# Editing a nanobody against a DUF192 protein

The target is a DUF192 domain-containing protein from Halobacteria.

Target sequence: MLFVHDRPGTHAYVMRDMAFPLDIVFVASNGTVTRIHHAELPPAGTRDSDLTRYRGTGKYVLEVPYGYTNETGISVGDTVDIDGYDG

Starting nanobody, numbered sequentially along the chain: QVQLQESGGGLVQPGGSLRLSCTASESLDSLDVMGWYRQISGKERELVARIYRIARKTDYSDSVKGRFTITRDNTKNTVYLQMNSLKRGDTAVYYCNAGLFRGVEYYKIWGQGTQVTVSS

In silico complex, binder last:
Amino acid sequence: MLFVHDRPGTHAYVMRDMAFPLDIVFVASNGTVTRIHHAELPPAGTRDSDLTRYRGTGKYVLEVPYGYTNETGISVGDTVDIDGYDG
Amino acid sequence: QVQLQESGGGLVQPGGSLRLSCTASESLDSLDVMGWYRQISGKERELVARIYRIARKTDYSDSVKGRFTITRDNTKNTVYLQMNSLKRGDTAVYYCNAGLFRGVEYYKIWGQGTQVTVSS
């Protein structure tokens, strides 16, 4: 899933109601990867206030399957084709 | 099901060049990673080169850096391996490989292989 913010900035994401773990990828306006989190599922029954905050700075955020960045060669500092991602 | 078809293998003298082609049965835009592996007789299959779609970068084994170049042509659904300055040690069956995510699962697809023989 691709999230597009109105402006570049600092954003925080949580693993609310997820069925599987994710890679959370922050991307600057120019397509540069600024941060990657490898986010596990929270323990069952974790309250919203106790969820881990996965923070980064960017205009775009990718939520993709855990291990996606490793298999597809995405690293911090890379320039990625956001338009090439569609799902 | 995605299918991969290799071509361009053959017999070449040391110092020569070959270009391998790998044509996919679907658009390259549906594949996350494409690459070439090789199996030298008596050894395990090893990475030669990979090209990443989203990251727009390439990865090479140390043994081929500077001699081999991987490229893609989306209009032909084809990935190429340009092999220059070939050595006898490059003799192997070369396999095209693709990787893609379907949902949360990562799938690898292999071609049938093409023989490259470097001999005088």
């Amino acid at each position: 899933m691709l999230f597009v913010h109105d402006r570049p900035g600092t954003h925080a994401y949580v693993m609310r109601d997820m069925a599987f773990p994710l890679d959370i990828v922050f991307v600057a306006s120019n397509g540069t990867v600024t941060r990657i989190h490898h986010a596990e599922l929270p323990p069952a029954g974790t309250r919203d206030s106790d969820l881990t905050r996965y923070r980064g700075t960017g205009k775009y955020v990718l939520e993709v399957p855990y291990g996606y960045t490793n298999e597809t060669g995405i690293s911090v500092g890379d320039t990625v084709d956001i338009d090439g991602y569609d799902g | 099901q995605v299918q991969l078809q290799e071509s361009g293998g053959g017999l070449v003298q040391p110092g020569g060049s070959l270009r391998l082609s790998c044509t996919a049965s679907e658009s390259l835009d549906s594949l996350d990673v494409m690459g070439w592996y090789r199996q030298i007789s008596g050894k395990e299959r090893e990475l030669v080169a990979r090209i990443y779609r989203i990251a727009r970068k390439t990865d090479y084994s140390d043994s081929v850096k500077g001699r081999f170049t991987i490229t893609r042509d989306n209009t032909k659904n084809t990935v190429y391996l340009q092999m220059n300055s070939l050595k006898r040690g490059d003799t192997a069956v070369y396999y095209c490989n693709a990787g893609l995510f379907r949902g949360v699962e990562y799938y690898k697809i292999w071609g049938q292989g093409t023989q490259v023989t470097v001999s005088s």

All structures and binding outcomes here are computer predictions, not measurements.

## Step 1: Y52W + R56H

In short, predicted binding with Y52W + R56H is far worse. The binder's Tyr52 rests against target Thr72 and Gly73, while its Arg56 forms a salt bridge with target Asp81. Tryptophan adds bulk and histidine largely removes the charge, but the variant cannot be placed reliably, so the cause is uncertain. The starting sequence remains the working design.

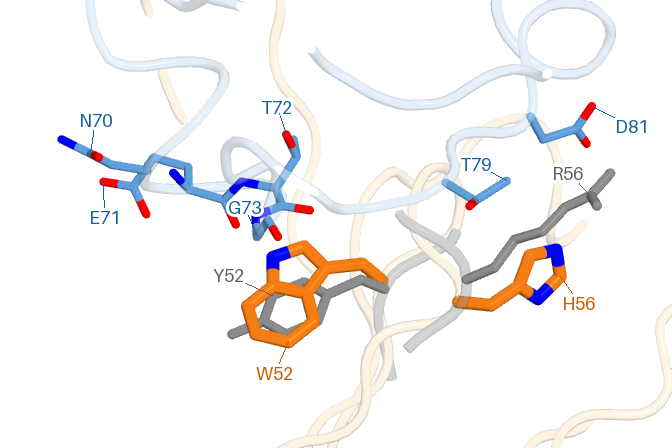
Y52W + R56H overlaid on the earlier pose near target Thr72, Gly73 and Asp81, with old side chains gray, new ones orange and target residues blue. Here and below, any dashes link polar atoms that lie close in one sampled model; some don't hold up in repeat predictions, and the text doesn't count them.

## Step 2: K57R + F101I

The computed verdict on K57R + F101I is much weaker binding. The binder's Lys57 hydrogen-bonds to the backbone of target Gly73 and pairs with Asp78. In CDR3, binder Phe101 lies against target Pro65, Tyr68, Glu71 and Thr72, a patch that isoleucine may cover less well. No dependable pose emerges, and both edits are dropped.

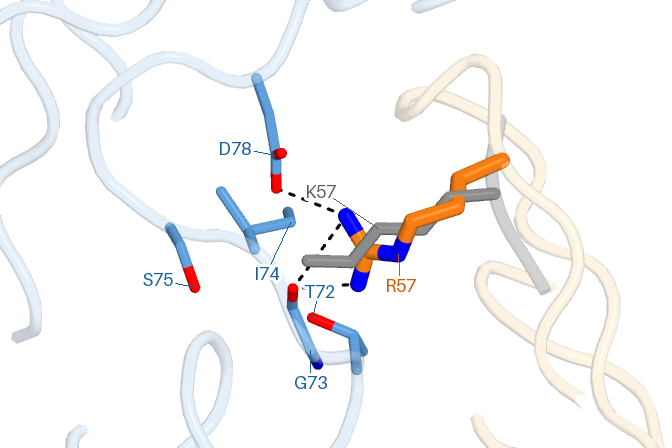
K57R beside target Gly73 and Asp78.

## Step 3: R56N + K57R

The binder bearing R56N + K57R is predicted to engage the target far less tightly than the working design. Asparagine cannot keep the salt bridge to target Asp81, and arginine brings a broader charged group to the site by target Asp78. Without a trustworthy structure, neither can be singled out, and neither is kept.

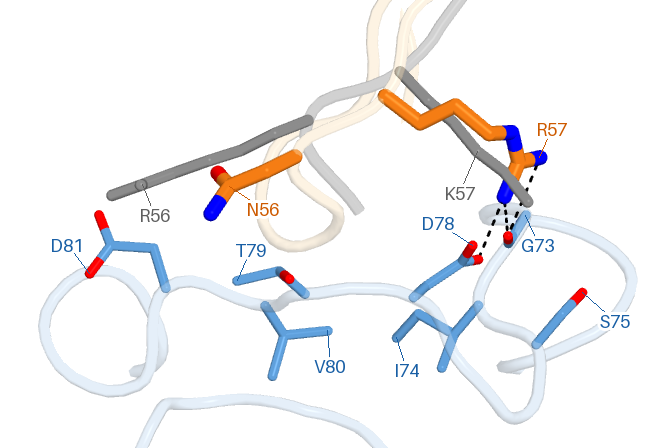
R56N + K57R near target Gly73, Asp78 and Asp81.

## Step 4: I54L + Y106F

Predicted binding under I54L + Y106F is improved. Like isoleucine, binder Leu54 in CDR2 sits against target Ile74, Val80 and Tyr85 and shares a backbone hydrogen bond with Asp81, but it trades packing against target Gly84 for Asp81. Binder Phe106 still meets target Glu71 without the hydroxyl.

Elsewhere, binder Arg56 gains packing and a backbone hydrogen bond with target Thr79, and binder Asp32 reaches target Tyr68. The binder's Arg53 and Ala55 lose their hold on target Gly84 and Ile74, respectively. Leucine may let the loop settle better on this hydrophobic patch, though the edits are not tested separately. Both enter the working design.

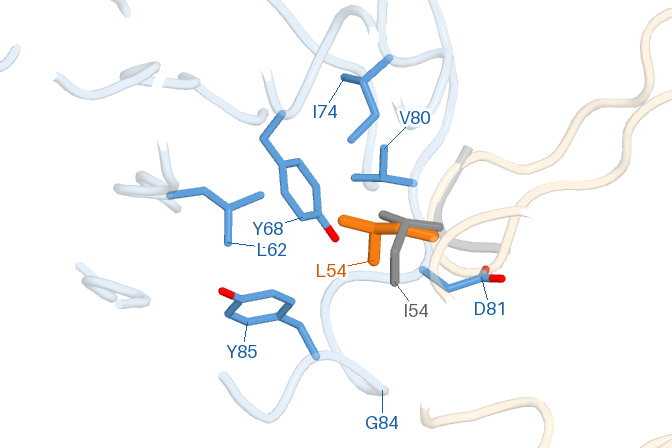
I54L among target Ile74, Val80, Asp81 and Tyr85.

## Step 5: Y52S + K57L

Summed up, the prediction for Y52S + K57L is much worse. Serine removes the binder's ring from target Thr72 and Gly73, and leucine can replace neither lysine's hydrogen bond nor its salt bridge. These are plausible costs, although the variant has no reliable pose. The pair is discarded.

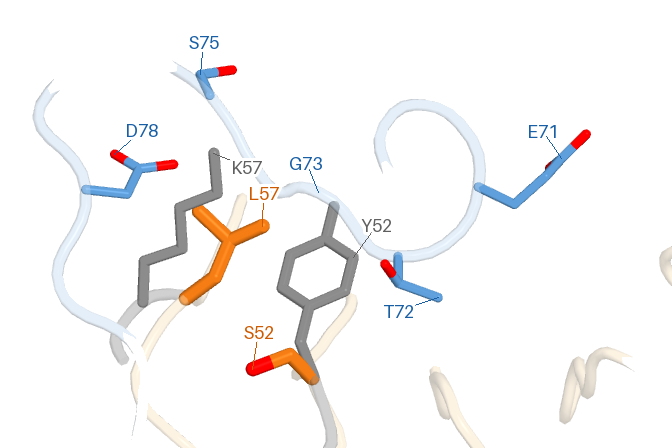
Y52S + K57L overlaid on the earlier pose near target Thr72, Gly73 and Asp78.

## Step 6: R56N + F106K

For R56N + F106K, the modelled verdict is sharply worsened binding. Binder position 56 loses its long side chain along target Thr79 and Asp81. Lysine at binder position 106 might seem a natural partner for target Glu71, but it sacrifices the ring that lies there. The model finds no convincing arrangement, and the working design stands.

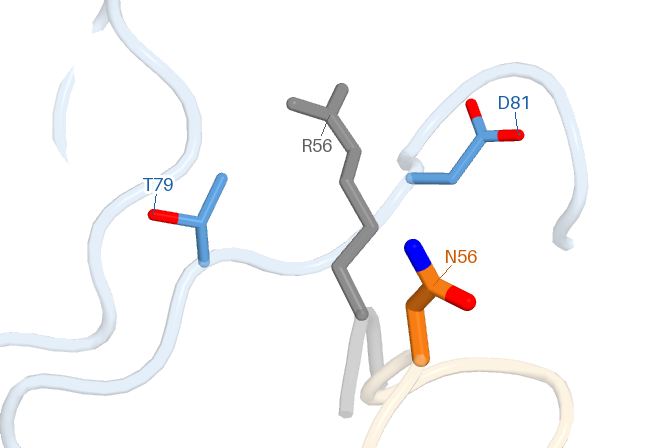
R56N beside target Thr79 and Asp81.

## Step 7: Y52F + L54T

With Y52F + L54T, the binder is expected to hold the target less tightly than the working design does. Binder Phe52 retains target Thr72 and Gly73 and adds Glu71, but binder Thr54 only grazes target Tyr85. The backbone hydrogen bonds to target Asp81 and Thr79 disappear, as does binder Asp32's contact with target Tyr68. This suggests that small, polar threonine anchors the loop poorly. Neither edit is retained.

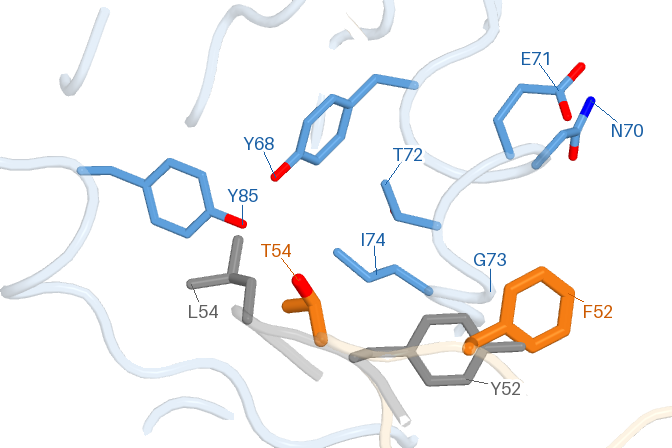
Y52F + L54T near target Glu71, Thr72, Ile74 and Tyr85.

## Step 8: R56G + F106W

Modelled binding under R56G + F106W is severely impaired. Glycine strips away the binder side chain facing target Thr79 and Asp81 and may loosen the loop, while tryptophan enlarges the ring beside target Glu71. The complex is too uncertain to show which matters, and both edits are set aside.

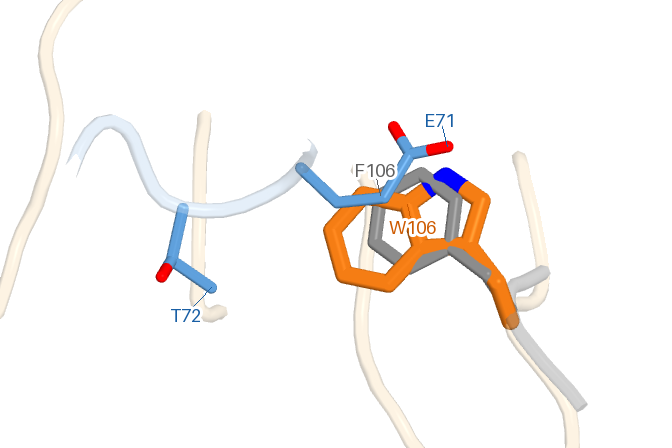
F106W beside target Glu71 and Thr72.

## Step 9: L54T + K57A

Put briefly, L54T + K57A is predicted to be far worse. Threonine again replaces the binder's hydrophobic Leu54, and alanine cannot make lysine's bonds to target Gly73 and Asp78. Weakening both CDR2 anchors could explain why no credible pose is found. The working design is unchanged.

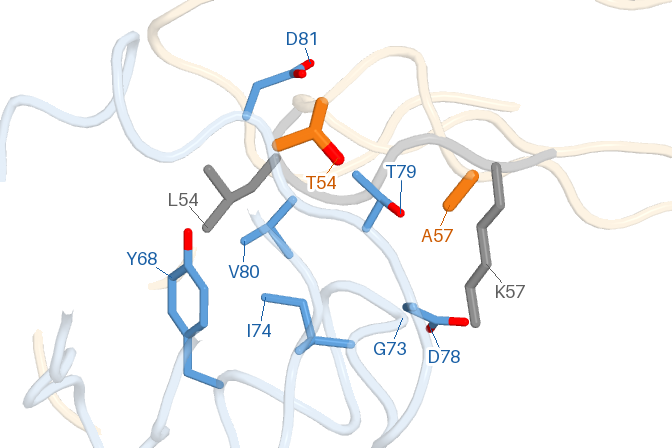
L54T + K57A overlaid on the earlier pose near target Gly73, Ile74, Asp78 and Val80.

## Step 10: D32G + K57L

The predicted verdict on D32G + K57L is a large loss of binding. In CDR1, binder Asp32 hydrogen-bonds to target Tyr68 and touches Thr72. Glycine removes that side chain, while leucine offers target Asp78 no opposite charge. The lost polar contacts may be responsible, but the variant's placement is unresolved. It is not carried forward.

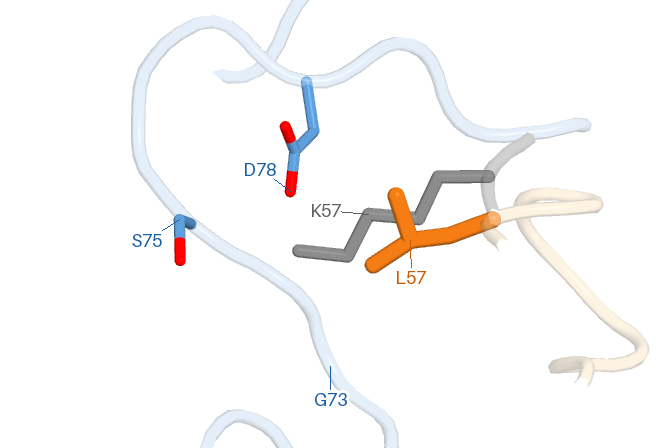
K57L overlaid on the earlier pose near target Gly73, Ser75 and Asp78.

## Step 11: R56A + F106S

A binder carrying R56A + F106S is computed to bind far more weakly than the working design. Both side chains shrink, presumably leaving less surface against target Thr79, Asp81 and Glu71. No firm structure supports that reading, and the edits are dropped.

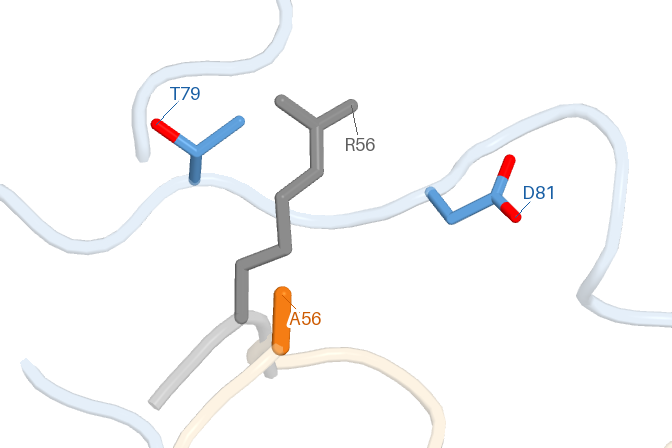
R56A beside target Thr79 and Asp81.

## Step 12: D32S + Y52F

Expected binding under D32S + Y52F is impaired. Binder Phe52 keeps tyrosine's contacts with target Thr72 and Gly73, whereas binder Ser32 loses target Tyr68 and merely brushes Thr72. That points toward the missing aspartate, though tyrosine's hydroxyl could also matter. Neither edit stays.

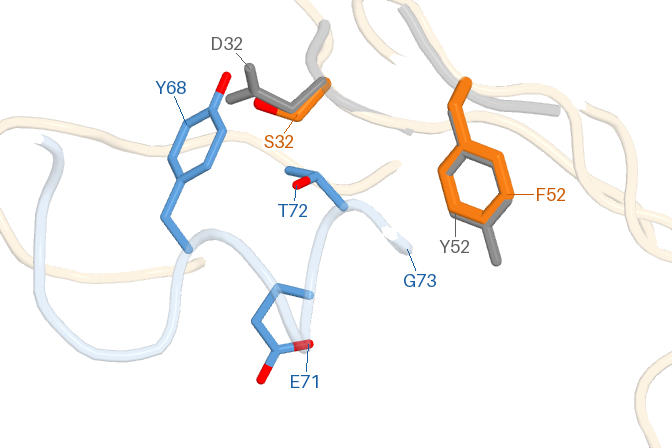
D32S + Y52F near target Tyr68, Thr72 and Gly73.

## Step 13: D29S + R56I

In a word, the prediction for D29S + R56I is better. Binder position 29 makes no lasting target contact before or after. Binder Ile56 gives up the salt bridge, yet keeps the backbone hydrogen bond to target Thr79, still lies against Thr79 and Asp81, and adds Val80. Binder Asp32 slips away from target Thr72.

The charge at binder position 56 therefore looks dispensable. Nonpolar packing, from isoleucine or arginine's long stem, may matter more, although D29S could contribute indirectly. Both edits join the working design.

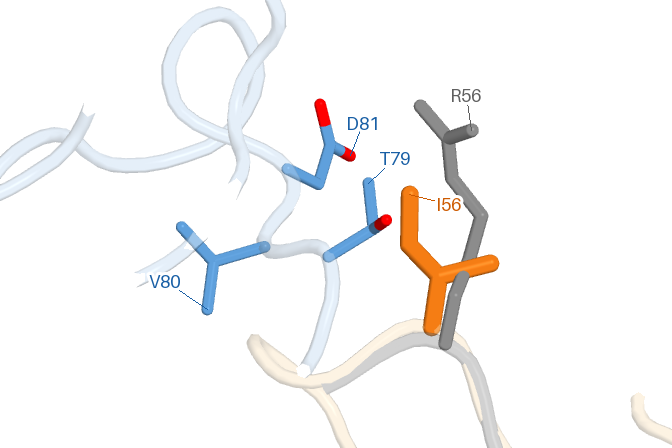
R56I beside target Thr79, Val80 and Asp81.

## Step 14: D32Y + Y52G

For D32Y + Y52G, the computed verdict is greatly weakened binding. A bulky ring replaces the binder aspartate bonded to target Tyr68, and the ring over target Thr72 and Gly73 vanishes. Crowding at one site and a gap at the other are possible, but the model settles on no clear pose. The pair is rejected.

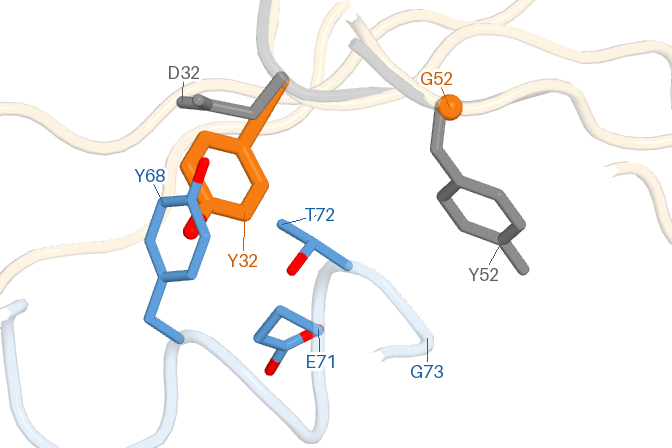
D32Y + Y52G overlaid on the earlier pose near target Tyr68, Thr72 and Gly73.

## Step 15: R53K + A55V

The binder bearing R53K + A55V is predicted to engage the target more tightly than the working design. Binder Arg53 by now hydrogen-bonds to target Tyr68, while its replacement, lysine, has no steady partner. Binder Ala55 only skims the surface, whereas valine nestles against target Ile74, Asp78 and Val80. The fuller packing plausibly outweighs the lost bond, though neither edit is isolated. Both are carried forward.

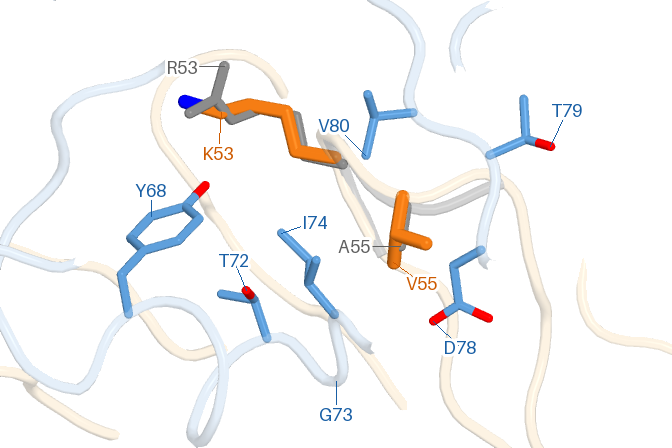
R53K + A55V near target Tyr68, Ile74, Asp78 and Val80.

## Step 16: D32I + K57R

Predicted binding under D32I + K57R is heavily impaired. Binder Ile32 touches target Tyr68 and Thr72 but lacks the hydrogen bond. Binder Arg57 keeps the polar bonds to target Gly73 and Asp78 without lysine's close packing, and binder Phe101 loses target Glu71. Preserving a charge evidently need not preserve the fit. Both edits are discarded.

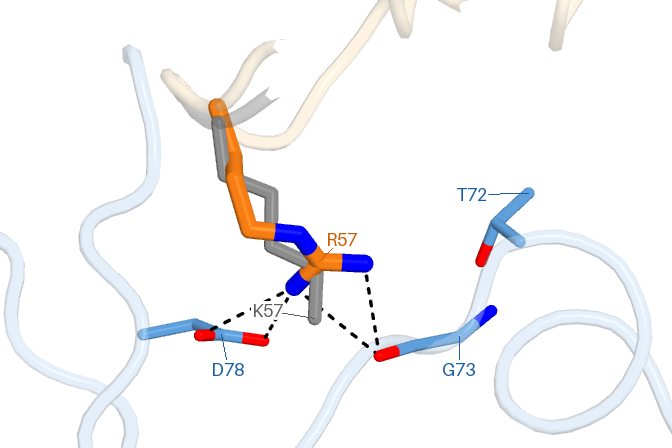
K57R near target Thr72, Gly73 and Asp78.

## Step 17: D32Y + L54V

In sum, modelled binding with D32Y + L54V is far worse. Tyrosine again displaces the binder aspartate at target Tyr68, and valine has less reach than leucine toward target Ile74, Val80 and Tyr85. With no reliable pose, these explanations remain tentative, and neither edit is kept.

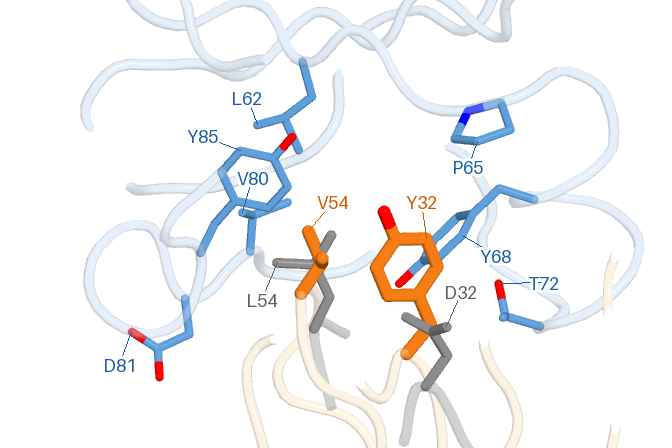
D32Y + L54V near target Tyr68, Val80 and Tyr85.

## The resulting design and what the target favors

The best design is that of step 15, carrying D29S + R53K + I54L + A55V + R56I + Y106F. Its predicted binding is far better than the starting nanobody's, and its interface is modelled with moderate confidence.

Final sequence: QVQLQESGGGLVQPGGSLRLSCTASESLSSLDVMGWYRQISGKERELVARIYKLVIKTDYSDSVKGRFTITRDNTKNTVYLQMNSLKRGDTAVYYCNAGLFRGVEFYKIWGQGTQVTVSS

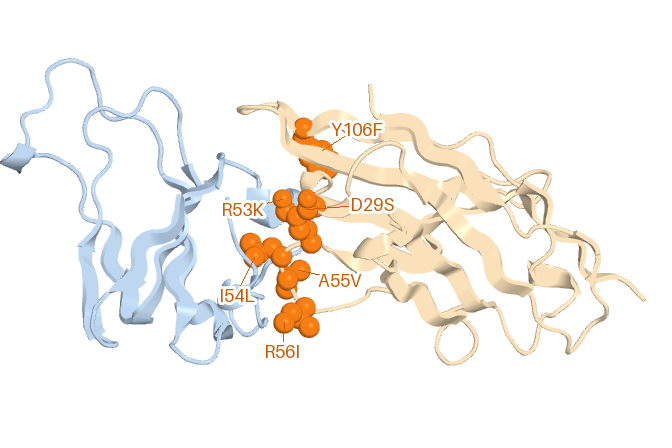
The final complex, with the target pale blue, the binder pale orange and side chains that differ from the start as orange spheres.

The predictions favor a hydrophobic CDR2 stretch, binder Leu54, Val55 and Ile56, over target Ile74, Val80 and Tyr85, secured by backbone hydrogen bonds to target Thr79 and Asp81. They also favor specific polar partners: binder Lys57 for target Gly73 and Asp78, and binder Asp32 for target Tyr68. Aromatic rings complete the surface, with binder Tyr52 on target Thr72 and Gly73, binder Phe101 on target Pro65, Tyr68 and Glu71, and binder Phe106 on Glu71. Binder Val104, never edited, meets target Phe20.

In the binder, the predictions argue against replacing Asp32, Tyr52 or Lys57, shortening Leu54, putting a tiny or short polar residue at 56, or removing the rings at 101 and 106. Because every step pairs its edits, these preferences for single positions remain inferences.